Minibinder mutations against a putative quinol monooxygenase

A phenylalanine on a β-strand marks the middle of this site on a putative quinol monooxygenase from Phaeobacter. Next to it in the strand is an arginine, and nearby lies a helical surface of hydrophobic residues and glutamates. The binder is an 83-residue minibinder. Nothing here has been measured: all structures and outcomes are computed predictions.

Target sequence: MQEAIIVTIKPIRETREAIISMLKEMIRKTQDFPGCLTARFLDSQDRKELVIFQVWDSSEALEAYLTWRAERGDFMQINDYIEEEQVFRTYSVLV

Starting design: MVIRVKKKGRTFTFIVAKGNVFAKMPGGYNVLIPLEELKNMTFKELLEKIKKRRSGELADSFELSNLSEEDKLEIDRLVKEKL

Predicted structure:
């Protein structure tokens, strides 16, 4: 069953361009990870919120991807650029 | 390291690496938390932390989980054994 993940990020204003550049690079690599059906990186219209939106062909594929990111230390790398903890919400895909 | 605990037909997944834990929870309210912080709280306290972050939202899957206090203690024990 396909699973989606939405990650919401509140970037620190002074380093906003740095985290955007970093995340663009990461998300481009996500698009090639086994089981990734789509990966998009979004900016809110007021530029105060960034959103990562991904759809995976299975929860196992998403877990493998998250494990890969975690083992690289990528989650820790983002902490210096955000005002508050990231919000990670997962969904079953209905259509 | 990945820790999977099954309770009441649900899987609680903890992805542990580089001093952090990604807790992938039933209901889709997941959290990334420092390993040392997780070691110093019970699983019940983790659920309350997640619920507090979501208090302004209409949905809170943890109130629908049917986990008993014994279930929460067992999940806590099993996770803490492997940390």
């Amino acid at each position: 069953m396909q699973e989606a993940i939405i990650v919401t990020i509140k970037p620190i204003r002074e380093t906003r361009e740095a985290i955007i550049s970093m995340l663009k690079e990461m998300i481009r690599k996500t698009q090639d990870f086994p089981g990734c059906l789509t990966a998009r990186f979004l900016d809110s219209q007021d530029r105060k919120e960034l959103v990562i939106f991904q759809v995976w062909d299975s929860s196992e594929a998403l877990e493998a991807y998250l494990t890969w990111r975690a083992e690289r230390g990528d989650f820790m790398q983002i902490n210096d650029y955000i005002e508050e903890e990231q919000v990670f919400r997962t969904y079953s895909v209905l259509v | 390291m990945v820790i999977r605990v099954k309770k009441k037909g649900r899987t609680f997944t903890f992805i542990v690496a580089k001093g952090n834990v990604f807790a992938k929870m039933p209901g889709g309210y997941n959290v990334l938390i420092p390993l040392e912080e997780l070691k110093n709280m019970t699983f019940k306290e983790l659920l309350e932390k997640i619920k507090k972050r979501r208090s302004g939202e209409l949905a809170d899957s943890f109130e629908l989980s049917n986990l008993s206090e014994e279930d929460k203690l067992e999940i806590d024990r099993l996770v803490k054994e492997k940390l």

At the start, binder Phe22, Asn30 and Leu32 gather around that phenylalanine, target Phe88. The binder loop from Gly28 to Asn30 hydrogen-bonds along the target strand, while binder Ile15, Ala17 and Lys18 rest on the helical surface. Each mutant is made from the best design so far and compared with it.

1. Binder Phe22 to Ile, in strand 3, is predicted to perform worse against the target than the starting design. The Phe ring lies against target Leu66 and Phe88; Ile keeps Leu66 but trades Phe88 for Phe75. Other contacts come and go, but a smaller, branched side chain probably fills this space less well.

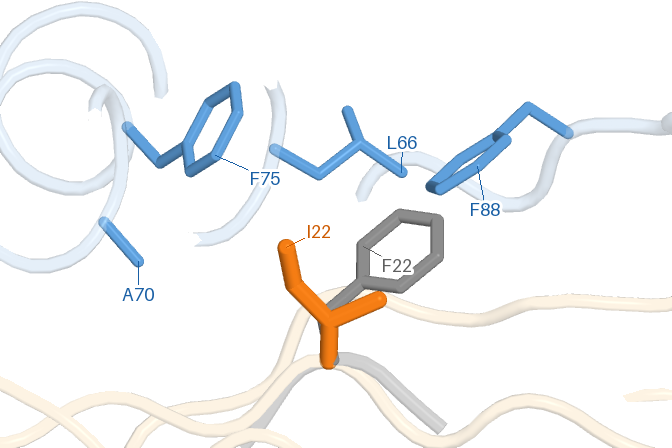
Phe22 to Ile, with the old side chain gray, the new one orange, and target Leu66, Phe75 and Phe88 blue. Throughout, dashed lines are the polar contacts of just the one model drawn; the text follows the consensus of the predictions, so the two can differ.

2. For binder Ala17 to Ser with Leu32 to Gln, we'd expect much weaker binding. Both positions keep their neighbors, and Ser adds a hydrogen bond to the backbone of target Ala70. However, Gln sets a polar amide against target Phe75 and Phe88, and binder Glu37 approaches the like-charged target Glu85. Either could be costly, though the mutations are not tested apart.

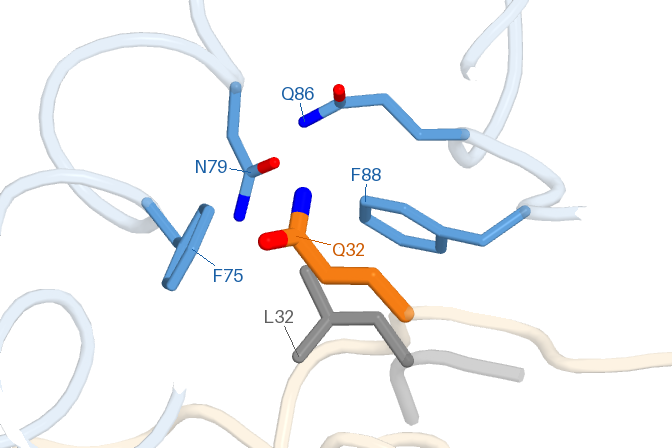
Leu32 to Gln, with target Phe75, Asn79, Gln86 and Phe88.

3. Binder Lys18 to Val appears highly detrimental to predicted binding. From its loop, Lys lies along target Glu71 and Gly73, whereas Val only grazes the surface. The longer reach probably matters, and a positive charge near the glutamate may help too.

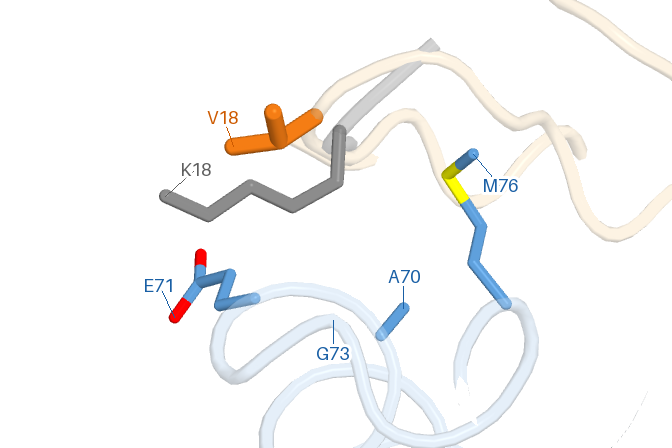
Lys18 to Val, with target Ala70, Glu71, Gly73 and Met76.

4. The mutant combining binder Lys24 to Tyr and Tyr29 to Phe is modelled to perform far worse. Tyr24 meets target Leu66 but gives up the salt bridge to Glu3. Phe29, with no hydroxyl, loses its hold on target Arg89, and backbone hydrogen bonds from binder Gly28 and Asn30 to the target strand disappear. The loop seems to come loose, and either mutation could be responsible.

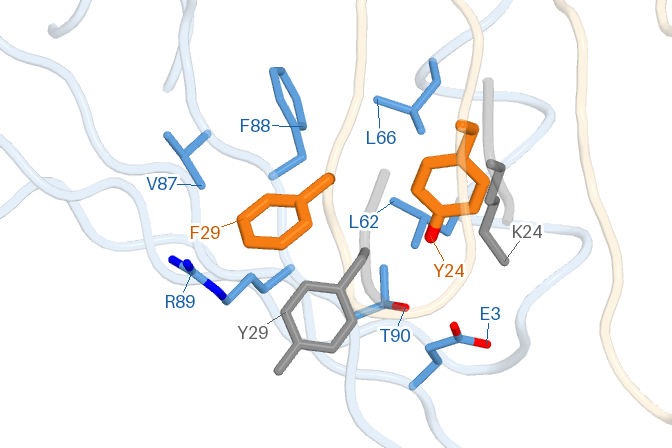
Lys24 to Tyr and Tyr29 to Phe, with target Glu3, Leu66 and Arg89.

5. With binder Asn30 to Tyr and Arg54 to Lys, we'd expect binding to be much weaker. Tyr30 keeps the backbone pairing with target Phe88 and reaches Leu66, but loses Asn's other hydrogen bonds to Phe88 and Thr90. Position 54 goes from a glancing contact to nothing lasting. The binder also shifts on the target, perhaps to make room for the ring.

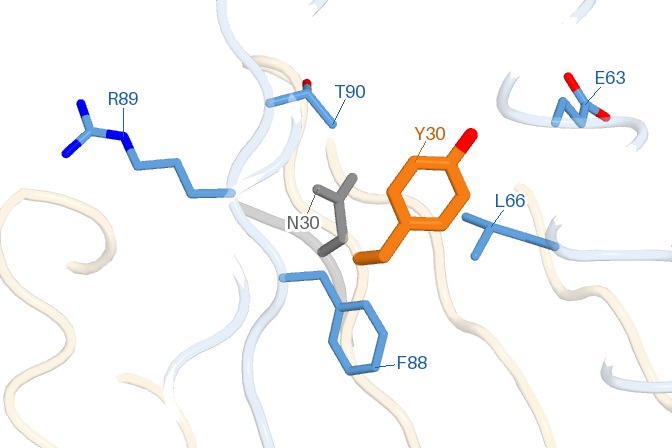
Asn30 to Tyr, with target Leu66, Phe88 and Thr90.

6. Binder Arg54 to Tyr, in helix 2, appears beneficial to predicted binding. Arg only skims the target strand, whereas Tyr settles against target Val87 and Arg89 and hydrogen-bonds to the Phe88 backbone. A ring tipped with a hydroxyl seems to suit both the side chains and the backbone here, and it removes a positive charge near Arg89. The mutation is carried forward.

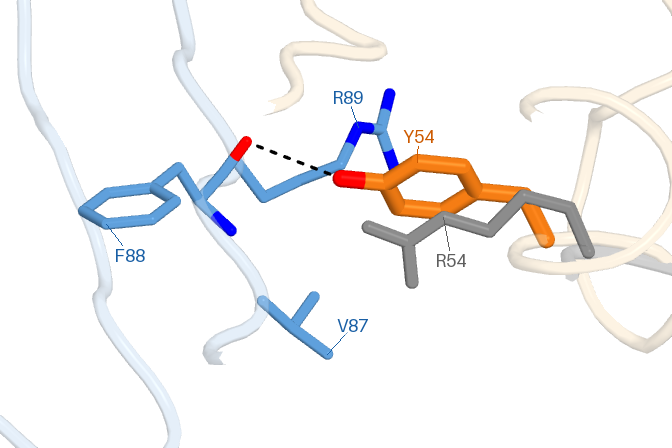
Arg54 to Tyr, with target Val87, Phe88 and Arg89.

7. Binder Gly28 to His with Glu57 to Tyr is predicted to perform far worse than the best design so far. His touches target Arg89, Thr90 and Tyr91, and Tyr57 reaches Arg89, but glycine's backbone hydrogen bonds to Arg89 and Thr90 are gone. Binder Gly27 and Tyr29 also lose contacts with Arg89. The added packing apparently cannot make up for a disturbed loop.

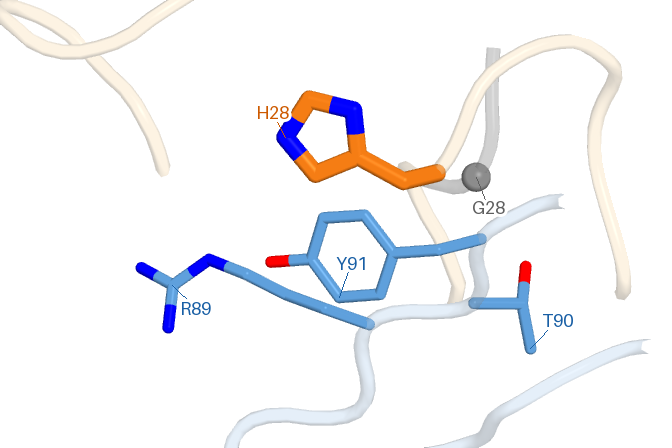
Gly28 to His, with target Arg89, Thr90 and Tyr91.

8. For binder Ala17 to Arg, in strand 2, we'd expect much weaker binding. The Ala methyl fits against target Ala70 and Glu71. The mutant cannot be placed reliably on the target, so its contacts are unknown; Arg may simply be too large, despite the opposite charge nearby.

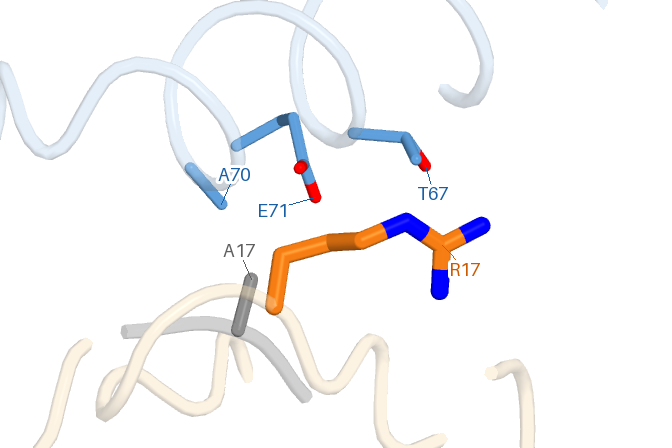
Ala17 to Arg, with target Thr67, Ala70 and Glu71.

9. Binder Tyr54 to Val appears detrimental to modelled binding. Val makes no lasting contact, so the packing against target Val87 and Arg89 goes, along with the hydrogen bond to Phe88. Binder Leu32 also slips off Phe88. Val is probably too short to span the gap from the helix.

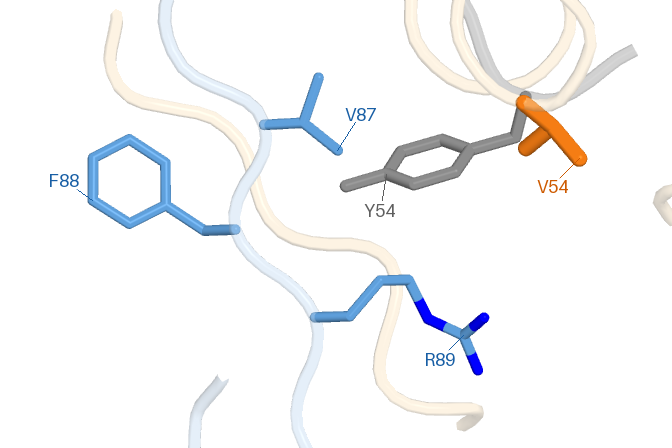
Tyr54 to Val, with target Val87, Phe88 and Arg89.

10. Binder Asn20 to Val with Tyr54 to Leu is computed to perform far worse. Val20 sits against target Phe75 and Met76, where Asn only brushes Met76, but Leu54 keeps none of tyrosine's contacts. Binder Lys24 loses its salt bridge to target Glu3 as well. Hydrophobicity alone seems insufficient at position 54, although Val20 may share the blame.

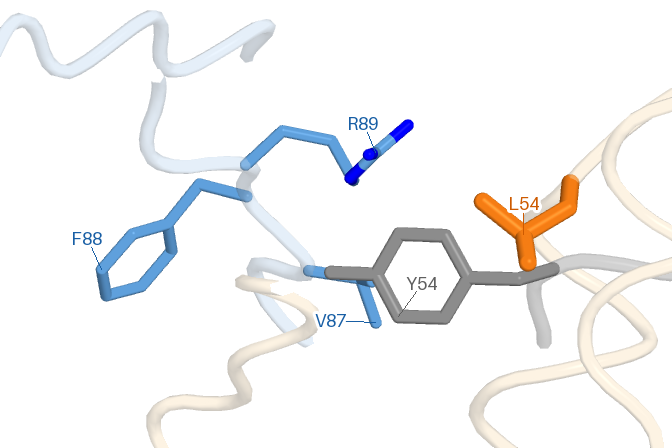
Tyr54 to Leu, with target Val87, Phe88 and Arg89.

11. With binder Arg53 to Ile and Tyr54 to Val, we'd expect binding to be much weaker. Ile53 replaces a hydrogen bond to the target Glu85 backbone with packing against Glu85 and Val87, while Val54 hardly reaches Val87. The drop exceeds that for Tyr54 to Val alone, suggesting that replacing Arg53 carries its own cost.

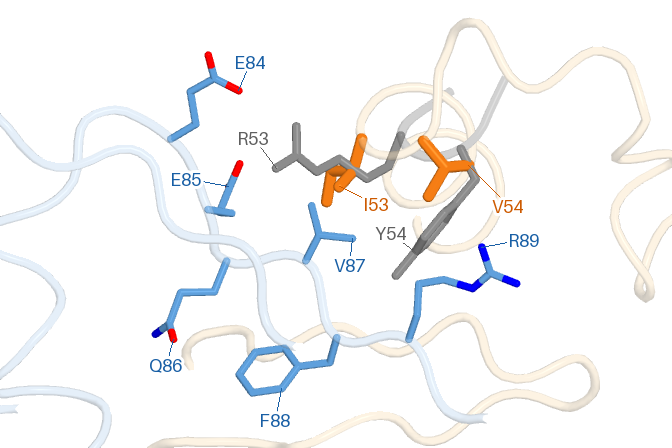
Arg53 to Ile and Tyr54 to Val, with target Glu84 through Arg89.

12. Binder Glu57 to Thr appears inconsequential for predicted binding. Neither side chain at this loop position stays in touch with the target, which probably explains the indifference. Glu57 is retained.

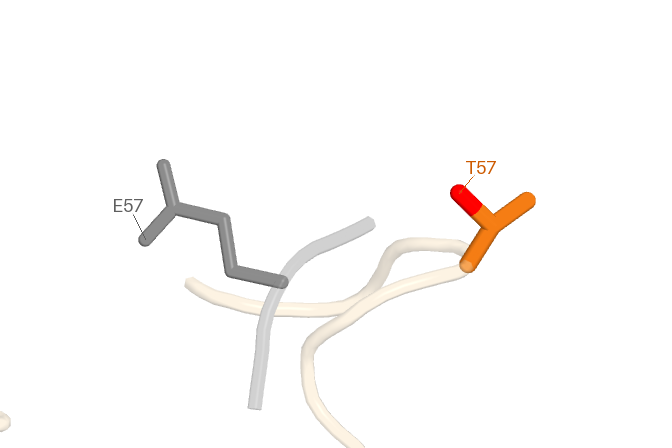
Glu57 to Thr, with the old binder laid onto the new pose and no target residue near enough to draw.

13. Binder Phe22 to Leu with Leu58 to Pro is predicted to perform far worse. Leu22 still meets target Leu66 and Phe88, and position 58 has no lasting contact either way, so the direct contacts explain little. Amid some gains elsewhere, binder Ile15, Lys24 and Asn30 lose links to target Leu66, Glu3 and Thr90, respectively. The missing ring or proline's backbone constraint could be unsettling the fit.

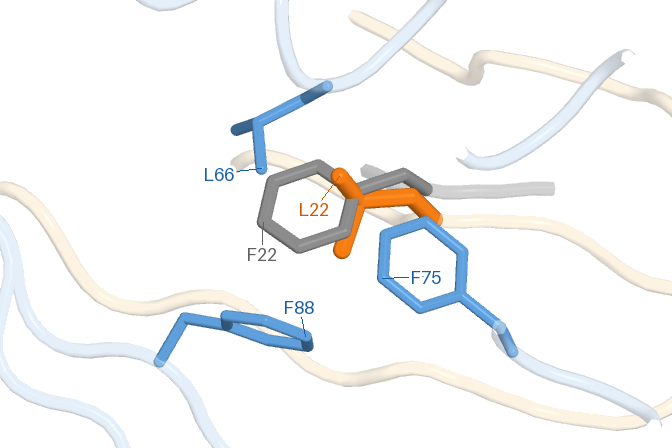
Phe22 to Leu, with target Leu66, Phe75 and Phe88.

14. For binder Val2 to Leu with Arg4 to Lys, both in strand 1, we'd expect stronger binding. Locally little changes: position 2 still skims target Glu63 and Thr67, and position 4 still forms a salt bridge with Glu63. Elsewhere, binder Lys24 gains packing and a salt bridge with target Glu63, and binder Arg53 regains a salt bridge with target Glu85. The benefit may be indirect and cannot be assigned to either mutation alone. Both are carried forward.

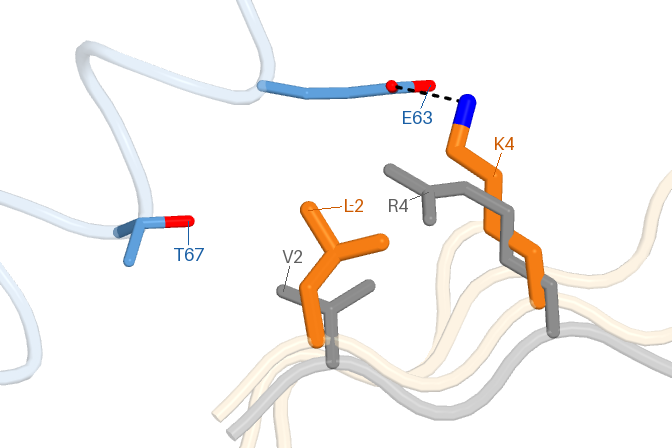
Val2 to Leu and Arg4 to Lys, with target Glu63 and Thr67.

15. Binder Gly28 to Asp appears highly detrimental to computed binding. Asp forms a salt bridge with target Arg89, but glycine's backbone hydrogen bonds vanish, as do backbone bonds from binder Gly27 to target Arg89 and from binder Asn30 to target Phe88. His at this position also comes with lost backbone bonds, so the loop may need glycine's flexibility or small size to lie along the strand.

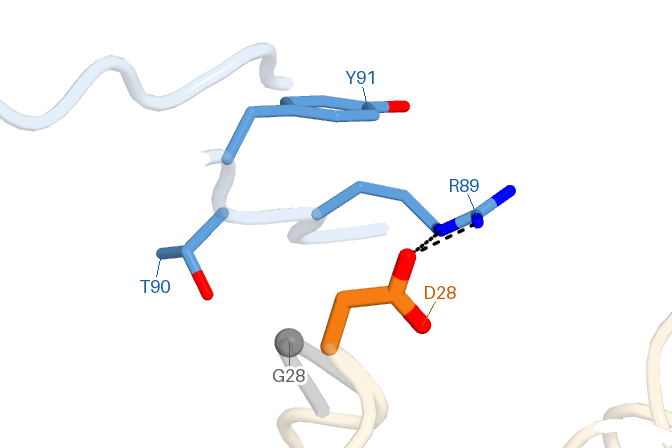
Gly28 to Asp, with target Arg89, Thr90 and Tyr91.

16. Binder Thr13 to Glu with Asn30 to His is modelled to perform far worse. Thr only brushes target Glu63; Glu brings a like charge close to it, and binder Lys24 loses its salt bridge there. His30 preserves the backbone pairing with target Phe88 and the hydrogen bond to Thr90, but lacks Asn's side-chain bond to the Phe88 backbone. Both repulsion and the lost bond may contribute.

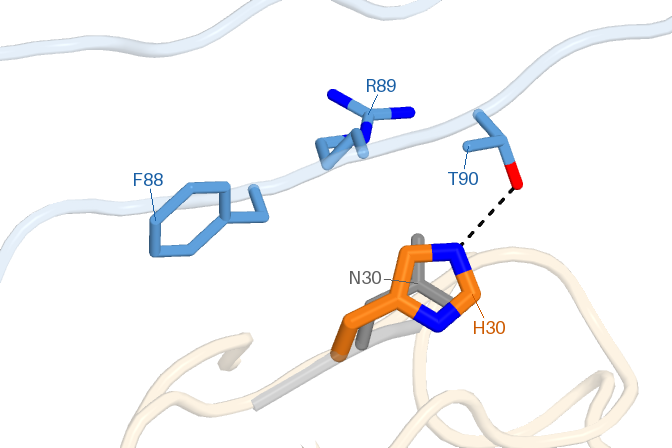
Asn30 to His, with target Phe88, Arg89 and Thr90.

17. With binder Leu32 to Ile and Arg53 to Asn, we'd expect weaker binding. Ile32 keeps the contacts with target Phe75 and Phe88. Asn53 scarcely reaches target Glu85, giving up arginine's salt bridge and its hydrogen bonds to the Glu85 and Gln86 backbone. That loss is the likelier cause, though it is not isolated.

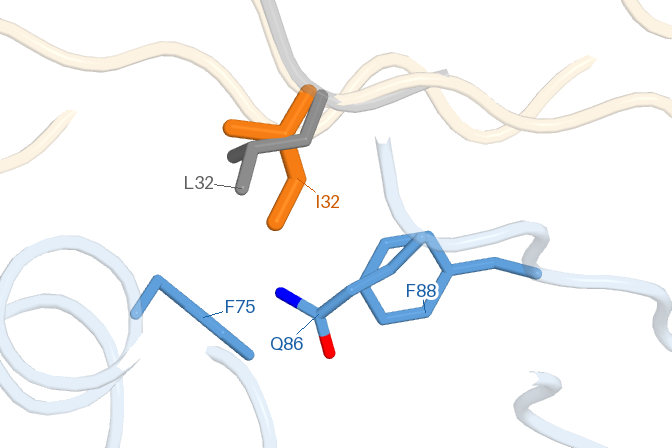
Leu32 to Ile, with target Phe75, Gln86 and Phe88.

The best design overall is mutant 14, which carries Val2 to Leu, Arg4 to Lys and Arg54 to Tyr. It is predicted to bind better than the start, and its interface is modelled with confidence.

Final design: MLIKVKKKGRTFTFIVAKGNVFAKMPGGYNVLIPLEELKNMTFKELLEKIKKRYSGELADSFELSNLSEEDKLEIDRLVKEKL

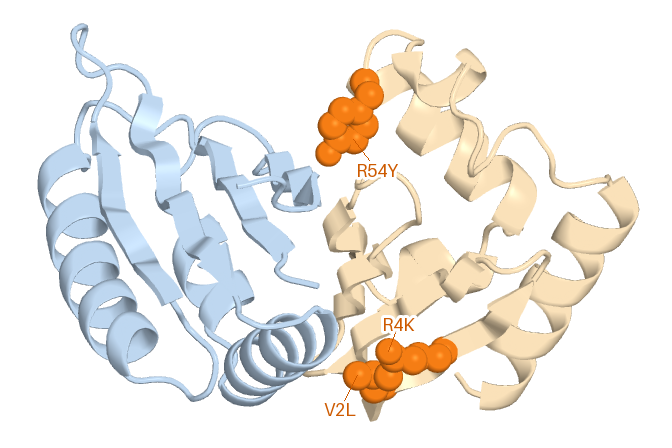
The final complex, with the target pale blue, the binder pale orange and the side chains that differ from the start as orange spheres.

For this target, the predictions favor a binder loop that hydrogen-bonds along target Phe88 to Thr90, with Gly at binder position 28 and Asn at 30. Around target Phe88 they favor an aromatic ring at binder position 22, a hydrophobic side chain such as Leu at 32, and Tyr at 54, the only single mutation predicted to help. Against the helical surface they favor a small residue at binder position 17 and the long Lys at 18. Positive side chains at binder positions 4, 24 and 53 complement target Glu63, Glu3 and Glu85.

The predictions argue against bulk at binder position 17, aliphatic replacements at 54, and gaining side-chain contacts at the expense of the loop's backbone hydrogen bonds. Less certainly, since the evidence comes from double mutants, they also disfavor a polar residue at 32, a ring at 30, a short neutral residue at 53 and negative charge near target Glu63.